Designing a nanobody against Mitotic-spindle organizing protein 1

The target was Mitotic-spindle organizing protein 1 from Tremellales.

Target sequence: MAPTGDEARLQSARETIDALYDLSQLLQTGLDKQTLSICTGMIEAGTNPETLAEVIKELRSQNEASKRRT

Starting nanobody, numbered sequentially along the chain: QWQLVESGGGLVQAGGSLRLSCTASGFTGRPLLMGWYRQTAGNEREWVAFIYSSGRINYADSVKGRFTISRDNAKNTVYLQMNSLKPEDTAVYYCATLALDEDDPDYYRFYWGQGTPVTVSS

Folding the sequences together gives this model.
């Protein structure tokens, strides 16, 4: 099930992510589209949950570094 | 015009070694990670290893201690050194990168190579 560059599948994935983002905003979870797109993409790729969590931690670490003020 | 080009696959006896390579070109954004997945016929794709832009590394439990992922930044190349190979390591190995979508940077996207077959005979 390797990705093929199928335009319809990419559009469907973005629509799903946009819906999850709207739900995230209503529930005030703080999850953004980048994080949700990582989650959905990693699940579709066959990534185990522990590894998914490590990827999200890495993203958050990079984002925290770019926002940090001393 | 991005590309991920894998090489290094082939047939090897159990207990042997192979080194896979993946060279990236044409990407305009920096990836969050590069790594490897593998898939056997009729089965779901399985994660193998990641190397993050920070240099952190993760391995699947099934390959830990036998496989080593590394990166050569000068060549934009990621390697997977596979030692002590077992028949259950037989699969098509896919190089993957996770990077922002060039057309819409609100989204991350997986980018995949064509796959390189590895067969480990008993």
């Amino acid at each position: 099930m390797a990705p093929t560059g199928d335009e319809a599948r990419l559009q469907s994935a973005r629509e799903t992510i946009d819906a999850l983002y709207d739900l995230s905003q209503l529930l005030q979870t703080g999850l953004d589209k980048q994080t949700l797109s990582i989650c959905t993409g990693m699940i579709e790729a066959g990534t185990n949950p522990e590894t998914l969590a490590e990827v999200i931690k890495e993203l958050r670490s990079q984002n925290e570094a770019s926002k940090r003020r001393t | 015009q991005w590309q991920l080009v894998e090489s290094g696959g082939g047939l090897v006896q159990a207990g042997g070694s192979l080194r896979l390579s993946c060279t990236a070109s044409g990407f305009t954004g920096r990836p969050l990670l590069m790594g490897w997945y593998r898939q056997t016929a009729g089965n779901e794709r399985e994660w193998v290893a990641f190397i993050y832009s920070s240099g952190r590394i993760n391995y699947a439990d099934s390959v830990k201690g036998r496989f080593t992922i590394s990166r050569d930044n000068a060549k934009n190349t990621v390697y997977l050194q596979m030692n002590s190979l077992k028949p259950e390591d037989t699969a098509v190995y896919y190089c993957a990168t996770l990077a922002l979508d060039e057309d819409d940077p609100d989204y991350y996207r997986f980018y995949w190579g064509q796959g390189t077959p590895v067969t480990v005979s008993s």

Every structure here, like every gain, loss or tie, was computed rather than measured.

The first step, F110→L in the binder's CDR3, was predicted to boost binding. Phenylalanine had rested against target G41, M42 and A45, whereas leucine only grazed G41 and A45. Since less contact did better, an aromatic ring may have been an awkward fit here. The L110 variant became the working design.

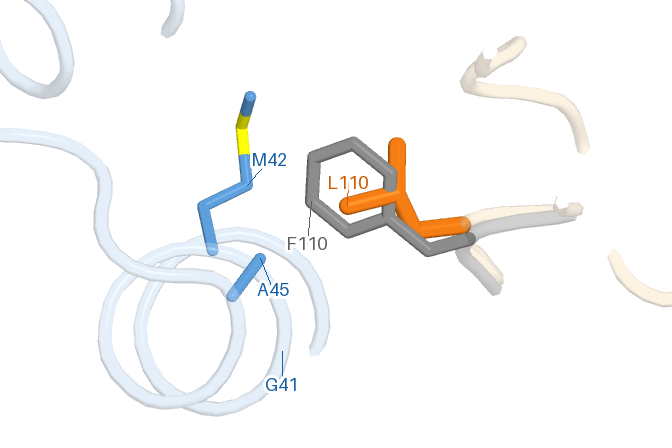
F110→L near target G41, M42 and A45, with the old side chain gray, the new one orange and target residues blue. Only one of the repeated predictions is pictured each time, with dashes for its possible hydrogen bonds; the text counts only contacts that most of the models share.

Next came D104→R with P105→G in CDR3, and predicted binding was sharply reduced. The arginine brought a positive charge close to target R14, and glycine lacked proline's backbone hydrogen bond to target Q34. Binder D101 also lost its salt bridge to R14, and binder D106 its backbone bond to Q34. Repulsion or a looser loop could have been responsible, and neither substitution was kept.

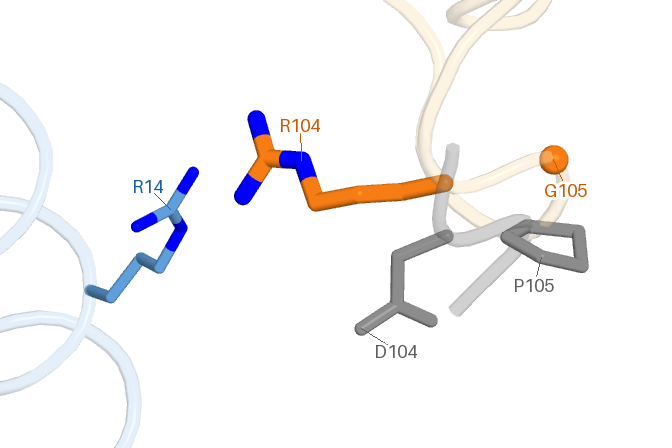
D104→R and P105→G, with target R14.

D104→W alone left predicted binding about the same. Where aspartate had made no lasting contact, tryptophan leaned on target R14, but the binder's D101 salt bridge and P105 hydrogen bond disappeared. Gains and losses may have cancelled, and D104 stayed.

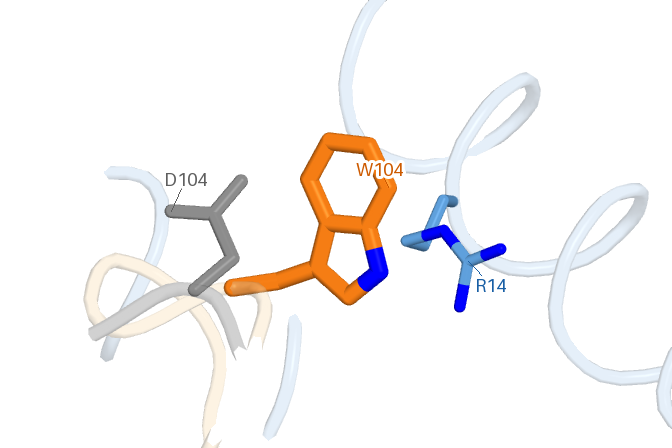
D104→W beside target R14.

R109→H, also in CDR3, was computed to be favorable. Arginine had only skimmed target L10, while histidine settled against it. A compact ring plausibly suited that hydrophobic side chain better than a long, charged one did. H109 joined the working design.

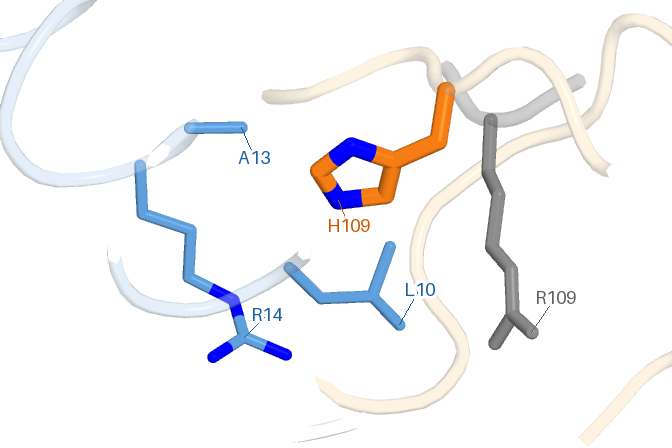
R109→H with target L10, A13 and R14.

The CDR3 pair L100→R and Y107→I gave a better predicted binder. Position 100 just brushed target Q34 before and after. Isoleucine kept tyrosine's contacts with target R14, I17 and K33 but gave up its hydrogen bond to D18. Nearby, binder D104 gained a salt bridge to target K33, though it also approached the like-charged D18. The credit could not be divided, and both substitutions were carried forward.

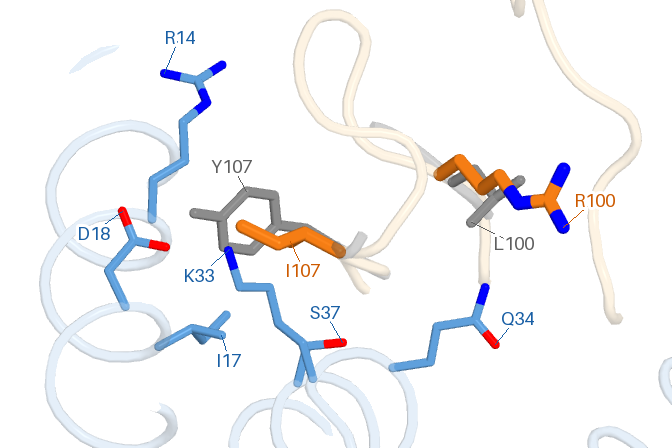
Y107→I and L100→R with target R14, I17, D18, K33 and Q34.

In CDR2, Y52→L was predicted to diminish binding. Leucine still lay against target V55 and E58, but binder F50 lost contact with V55 and binder R56 lost its salt bridge to E58. Tyrosine may have helped to position these neighbors, and it was retained.

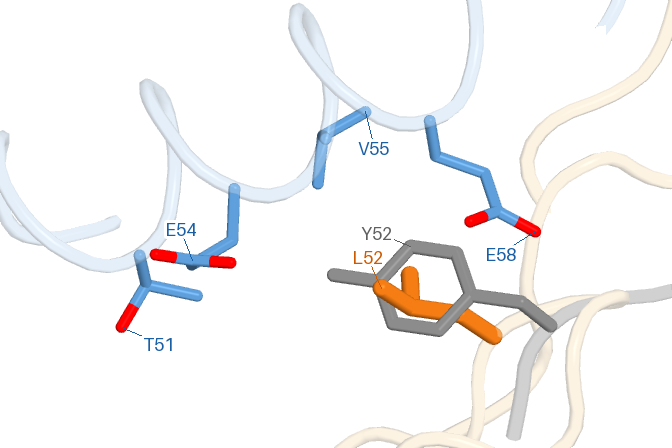
Y52→L with target T51, E54, V55 and E58.

Y52→W, at the same site, was computed to be strongly unfavorable. Tryptophan also reached target V55 and E58, yet binder S54 lost its hydrogen bond to E58, and binder L32 and Y108 came away from target L59. With both smaller and larger replacements disturbing the surroundings, tyrosine appeared to be the best fit and stayed.

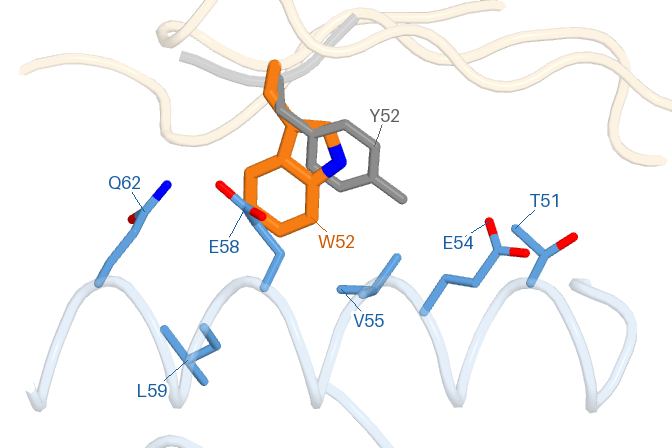
Y52→W with target V55, E58, L59 and Q62.

Back in CDR3, L110→Y produced a far poorer predicted binder. Leucine had been only lightly touching target R9 and A45. Tyrosine pressed against target G41, M42 and A45, as the original phenylalanine had, and added a backbone hydrogen bond to R9. These extra contacts did not explain the drop, but both aromatics had now trailed leucine, which remained.

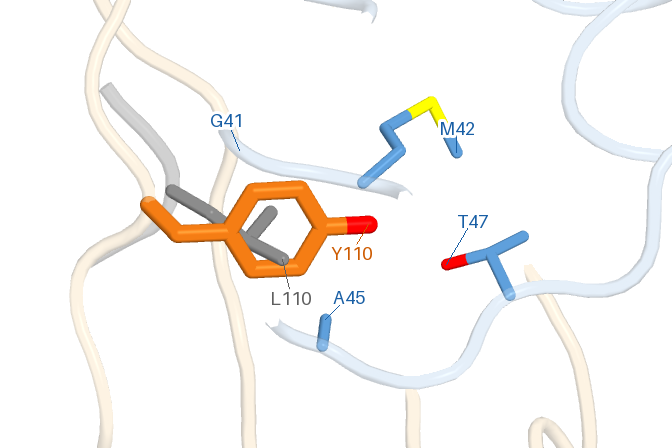
L110→Y with target G41, M42, A45 and T47.

With F50→V in CDR2, predicted binding was greatly reduced. Phenylalanine had spanned target M42, T51 and V55, and valine reached only T51. The short side chain probably left this largely hydrophobic patch poorly covered. The working design kept F50.

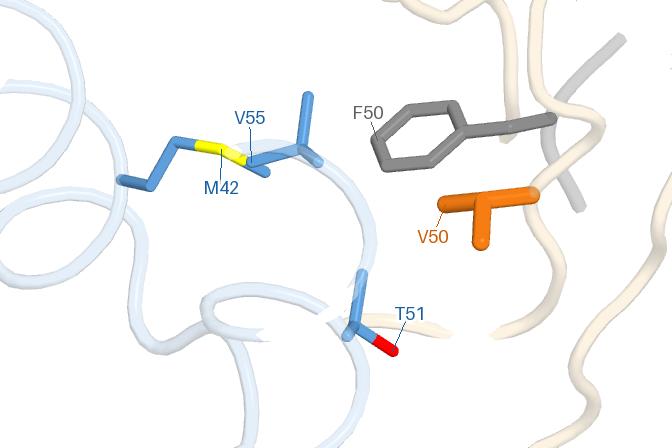
F50→V facing target M42, T51 and V55.

The CDR1 substitution L32→Y was computed to be unfavorable. Tyrosine preserved leucine's contact with target L59 and extended to Q62, but binder Y108 lost its own hold on L59. The larger ring may have competed with that CDR3 neighbor for space, and it was not adopted.

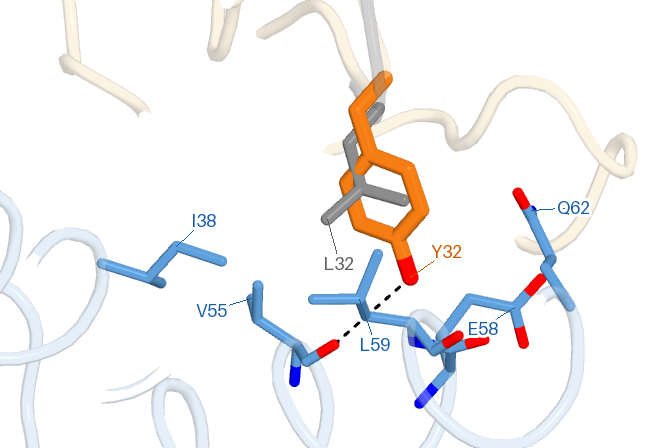
L32→Y with target E58, L59 and Q62.

L98→G in CDR3 made the nanobody much less likely to bind, by the model. Leucine had sat against target I38, whereas glycine made no stable contact. Removing the side chain probably opened a hydrophobic gap and may have loosened the loop. L98 stayed.

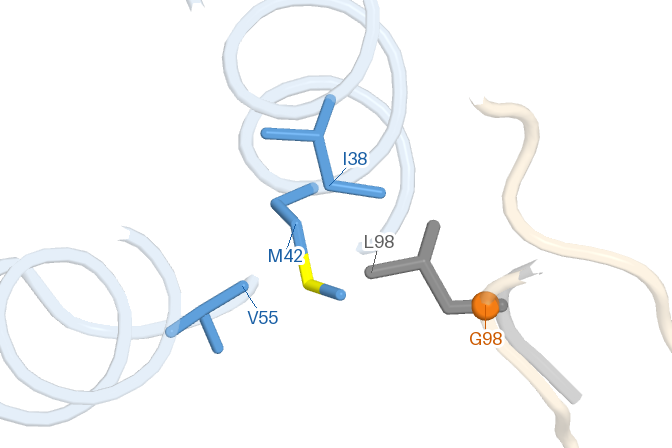
L98→G with target I38, M42 and V55.

The next step, L98→F, was predicted to diminish binding. Phenylalanine maintained the contact with target I38 and added G41 and M42, so the contacts offered no clear cause. Leucine, which was kept, may have filled the space without the crowding of a rigid ring.

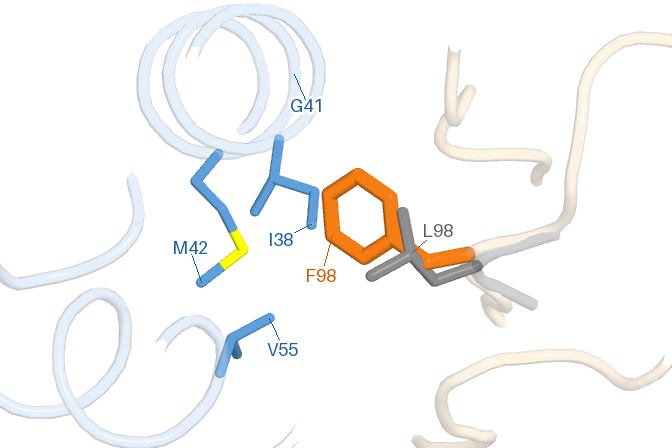
L98→F with target I38, G41, M42 and V55.

D101→T in CDR3 was computed to be highly unfavorable. Aspartate had lain against target R14 and formed a salt bridge with it, while threonine found no steady partner. The binder shifted on the target, and its D104 and D106 lost their contacts with target K33. The negative charge probably helped to anchor the loop, although the bridge had vanished without a net penalty under D104→W in an earlier design. D101 was retained.

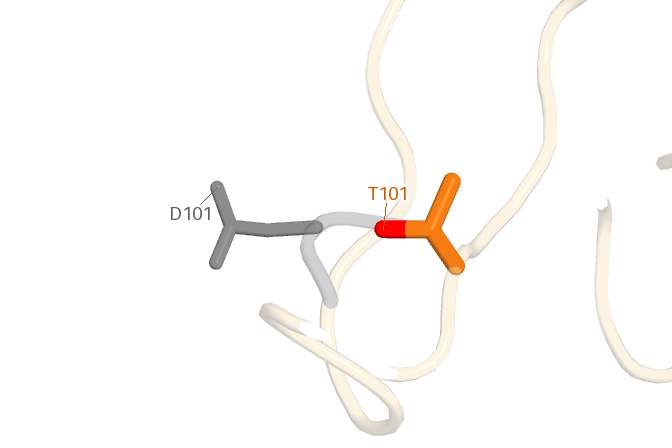
D101→T, with the old binder laid onto the new pose and no target residue close enough to draw.

After L32→N in CDR1, predicted binding was reduced. Asparagine met target L59 as leucine had, and no other contact changed. A polar amide was presumably a poorer partner for that hydrophobic side chain, and the substitution was dropped.

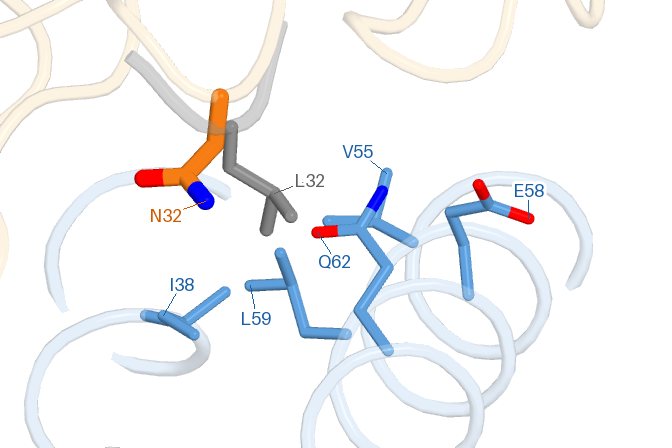
L32→N with target V55, L59 and Q62.

One position along, L33→W left predicted binding essentially unchanged. Tryptophan kept leucine's contact with target V55 and added M42, while binder W47 gained hydrogen bonds to target N48 and T51. The site seemed to have room for a large ring without benefiting from it. The working design kept L33.

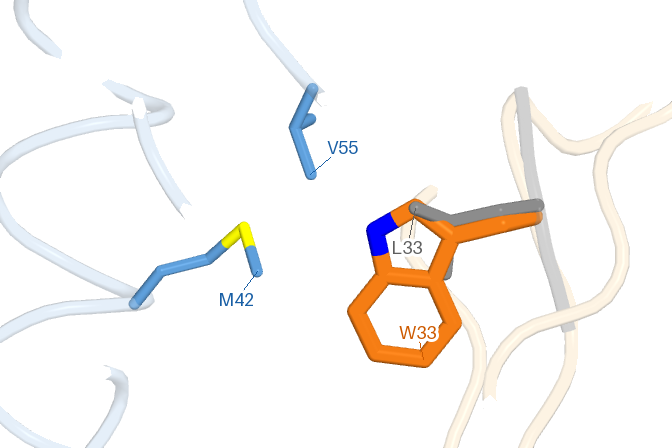
L33→W beside target M42 and V55.

L32→V yielded a poorer predicted binder. Where leucine had rested on target L59, valine only grazed L59 and Q62. Hydrophobic character apparently was not enough without leucine's reach, and valine was set aside.

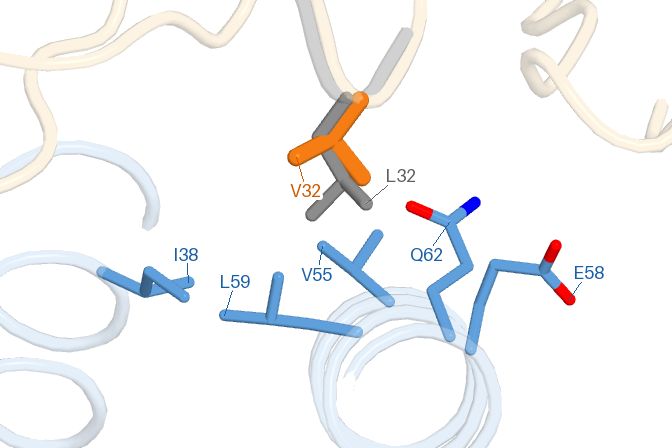
L32→V with target E58, L59 and Q62.

Combining L32→S in CDR1 with F50→Q in CDR2 made binding less likely, by the model. Serine lost touch with target L59, and glutamine merely skimmed target M42, T51 and V55, which phenylalanine had covered. Both put polar groups opposite mostly nonpolar surface, so either could have contributed. Neither was carried forward.

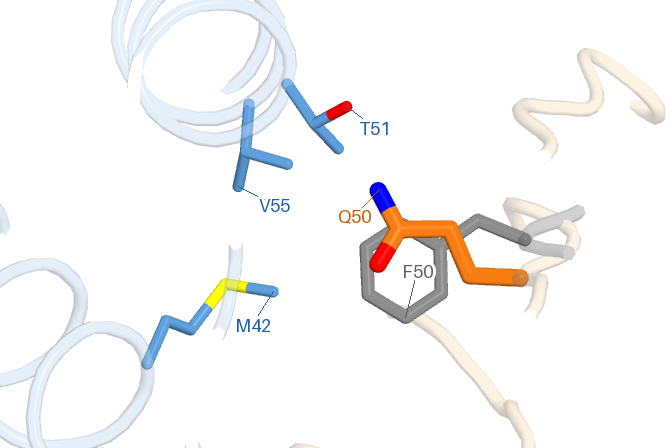
F50→Q facing target M42, T51 and V55.

In CDR3, H109→W was predicted to diminish binding severely. Histidine had contacted target L10, and tryptophan spread across R9, L10 and A13. The binder changed position, however, with its Y108 leaving target L59 and its Y111 leaving target L10. The bulkier ring may have fitted only by displacing the rest of the interface. H109 remained.

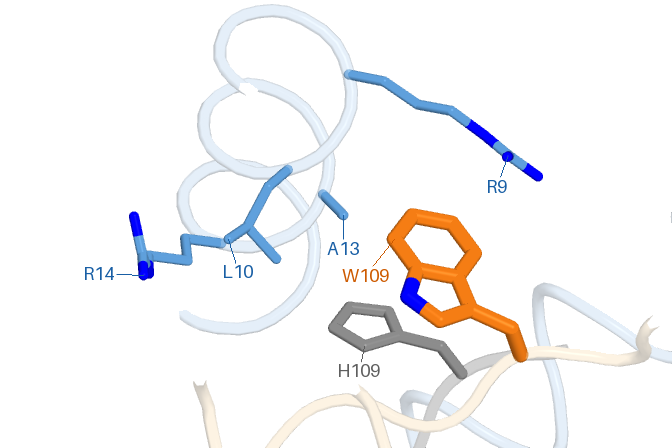
H109→W with target R9, L10, A13 and R14.

L32→Y in CDR1 together with D106→N in CDR3 was computed to be unfavorable. Asparagine reproduced aspartate's contact with target K33 and its backbone bond to Q34. Tyrosine lay along target E58, L59 and Q62 and hydrogen-bonded to the backbone of E58 and L59, but binder Y108 again lost L59. The resemblance to L32→Y alone suggested that tyrosine contributed, while the effect of D106→N was not isolated. The pair was discarded.

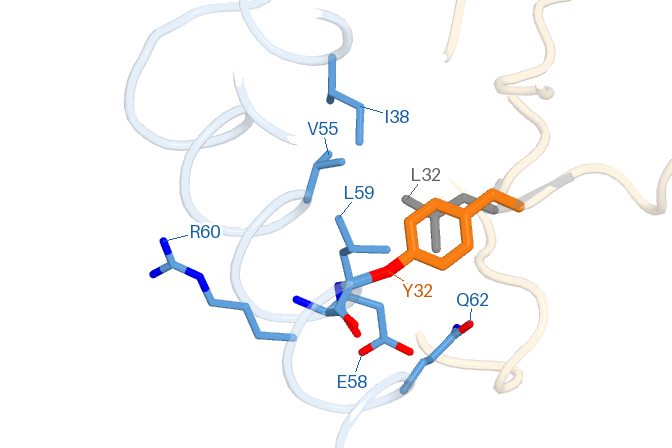
L32→Y with target E58, L59, R60 and Q62.

The best design overall was therefore the one from the fifth step, carrying L100→R, Y107→I, R109→H and F110→L. It was a far better predicted binder than the starting nanobody, and its interface was modelled with confidence.

Final sequence: QWQLVESGGGLVQAGGSLRLSCTASGFTGRPLLMGWYRQTAGNEREWVAFIYSSGRINYADSVKGRFTISRDNAKNTVYLQMNSLKPEDTAVYYCATLARDEDDPDIYHLYWGQGTPVTVSS

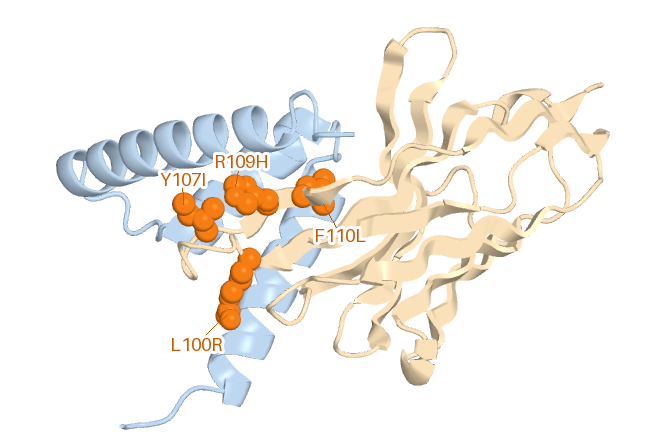
The whole final complex, with the target pale blue, the binder pale orange and side chains that differ from the start as orange spheres.

For this target, the predictions favored closely fitted nonpolar side chains over the helical surface formed by I38, M42, V55 and L59. On the binder, that meant leucine at 32 against target L59, phenylalanine at 50 across target M42, T51 and V55, tyrosine at 52 on target V55 and E58, and leucine at 98 on target I38. Binder position 33 accepted either leucine or tryptophan. Binder Y108 was never substituted, but every step that separated it from target L59 reduced predicted binding.

Around this core, the favored design paired opposite charges: binder D101 with target R14, binder D104 with target K33, and binder R56 with target E54 and E58. In CDR3, the predictions preferred histidine at 109 against target L10, leucine at 110, and I107 and R100 as a pair. They disfavored small or polar replacements in the core, threonine at 101, and arginine at 104 combined with glycine at 105. They also argued against aromatics at 32, 98 and 110 and tryptophan at 52 and 109, even where the larger ring touched more of the target.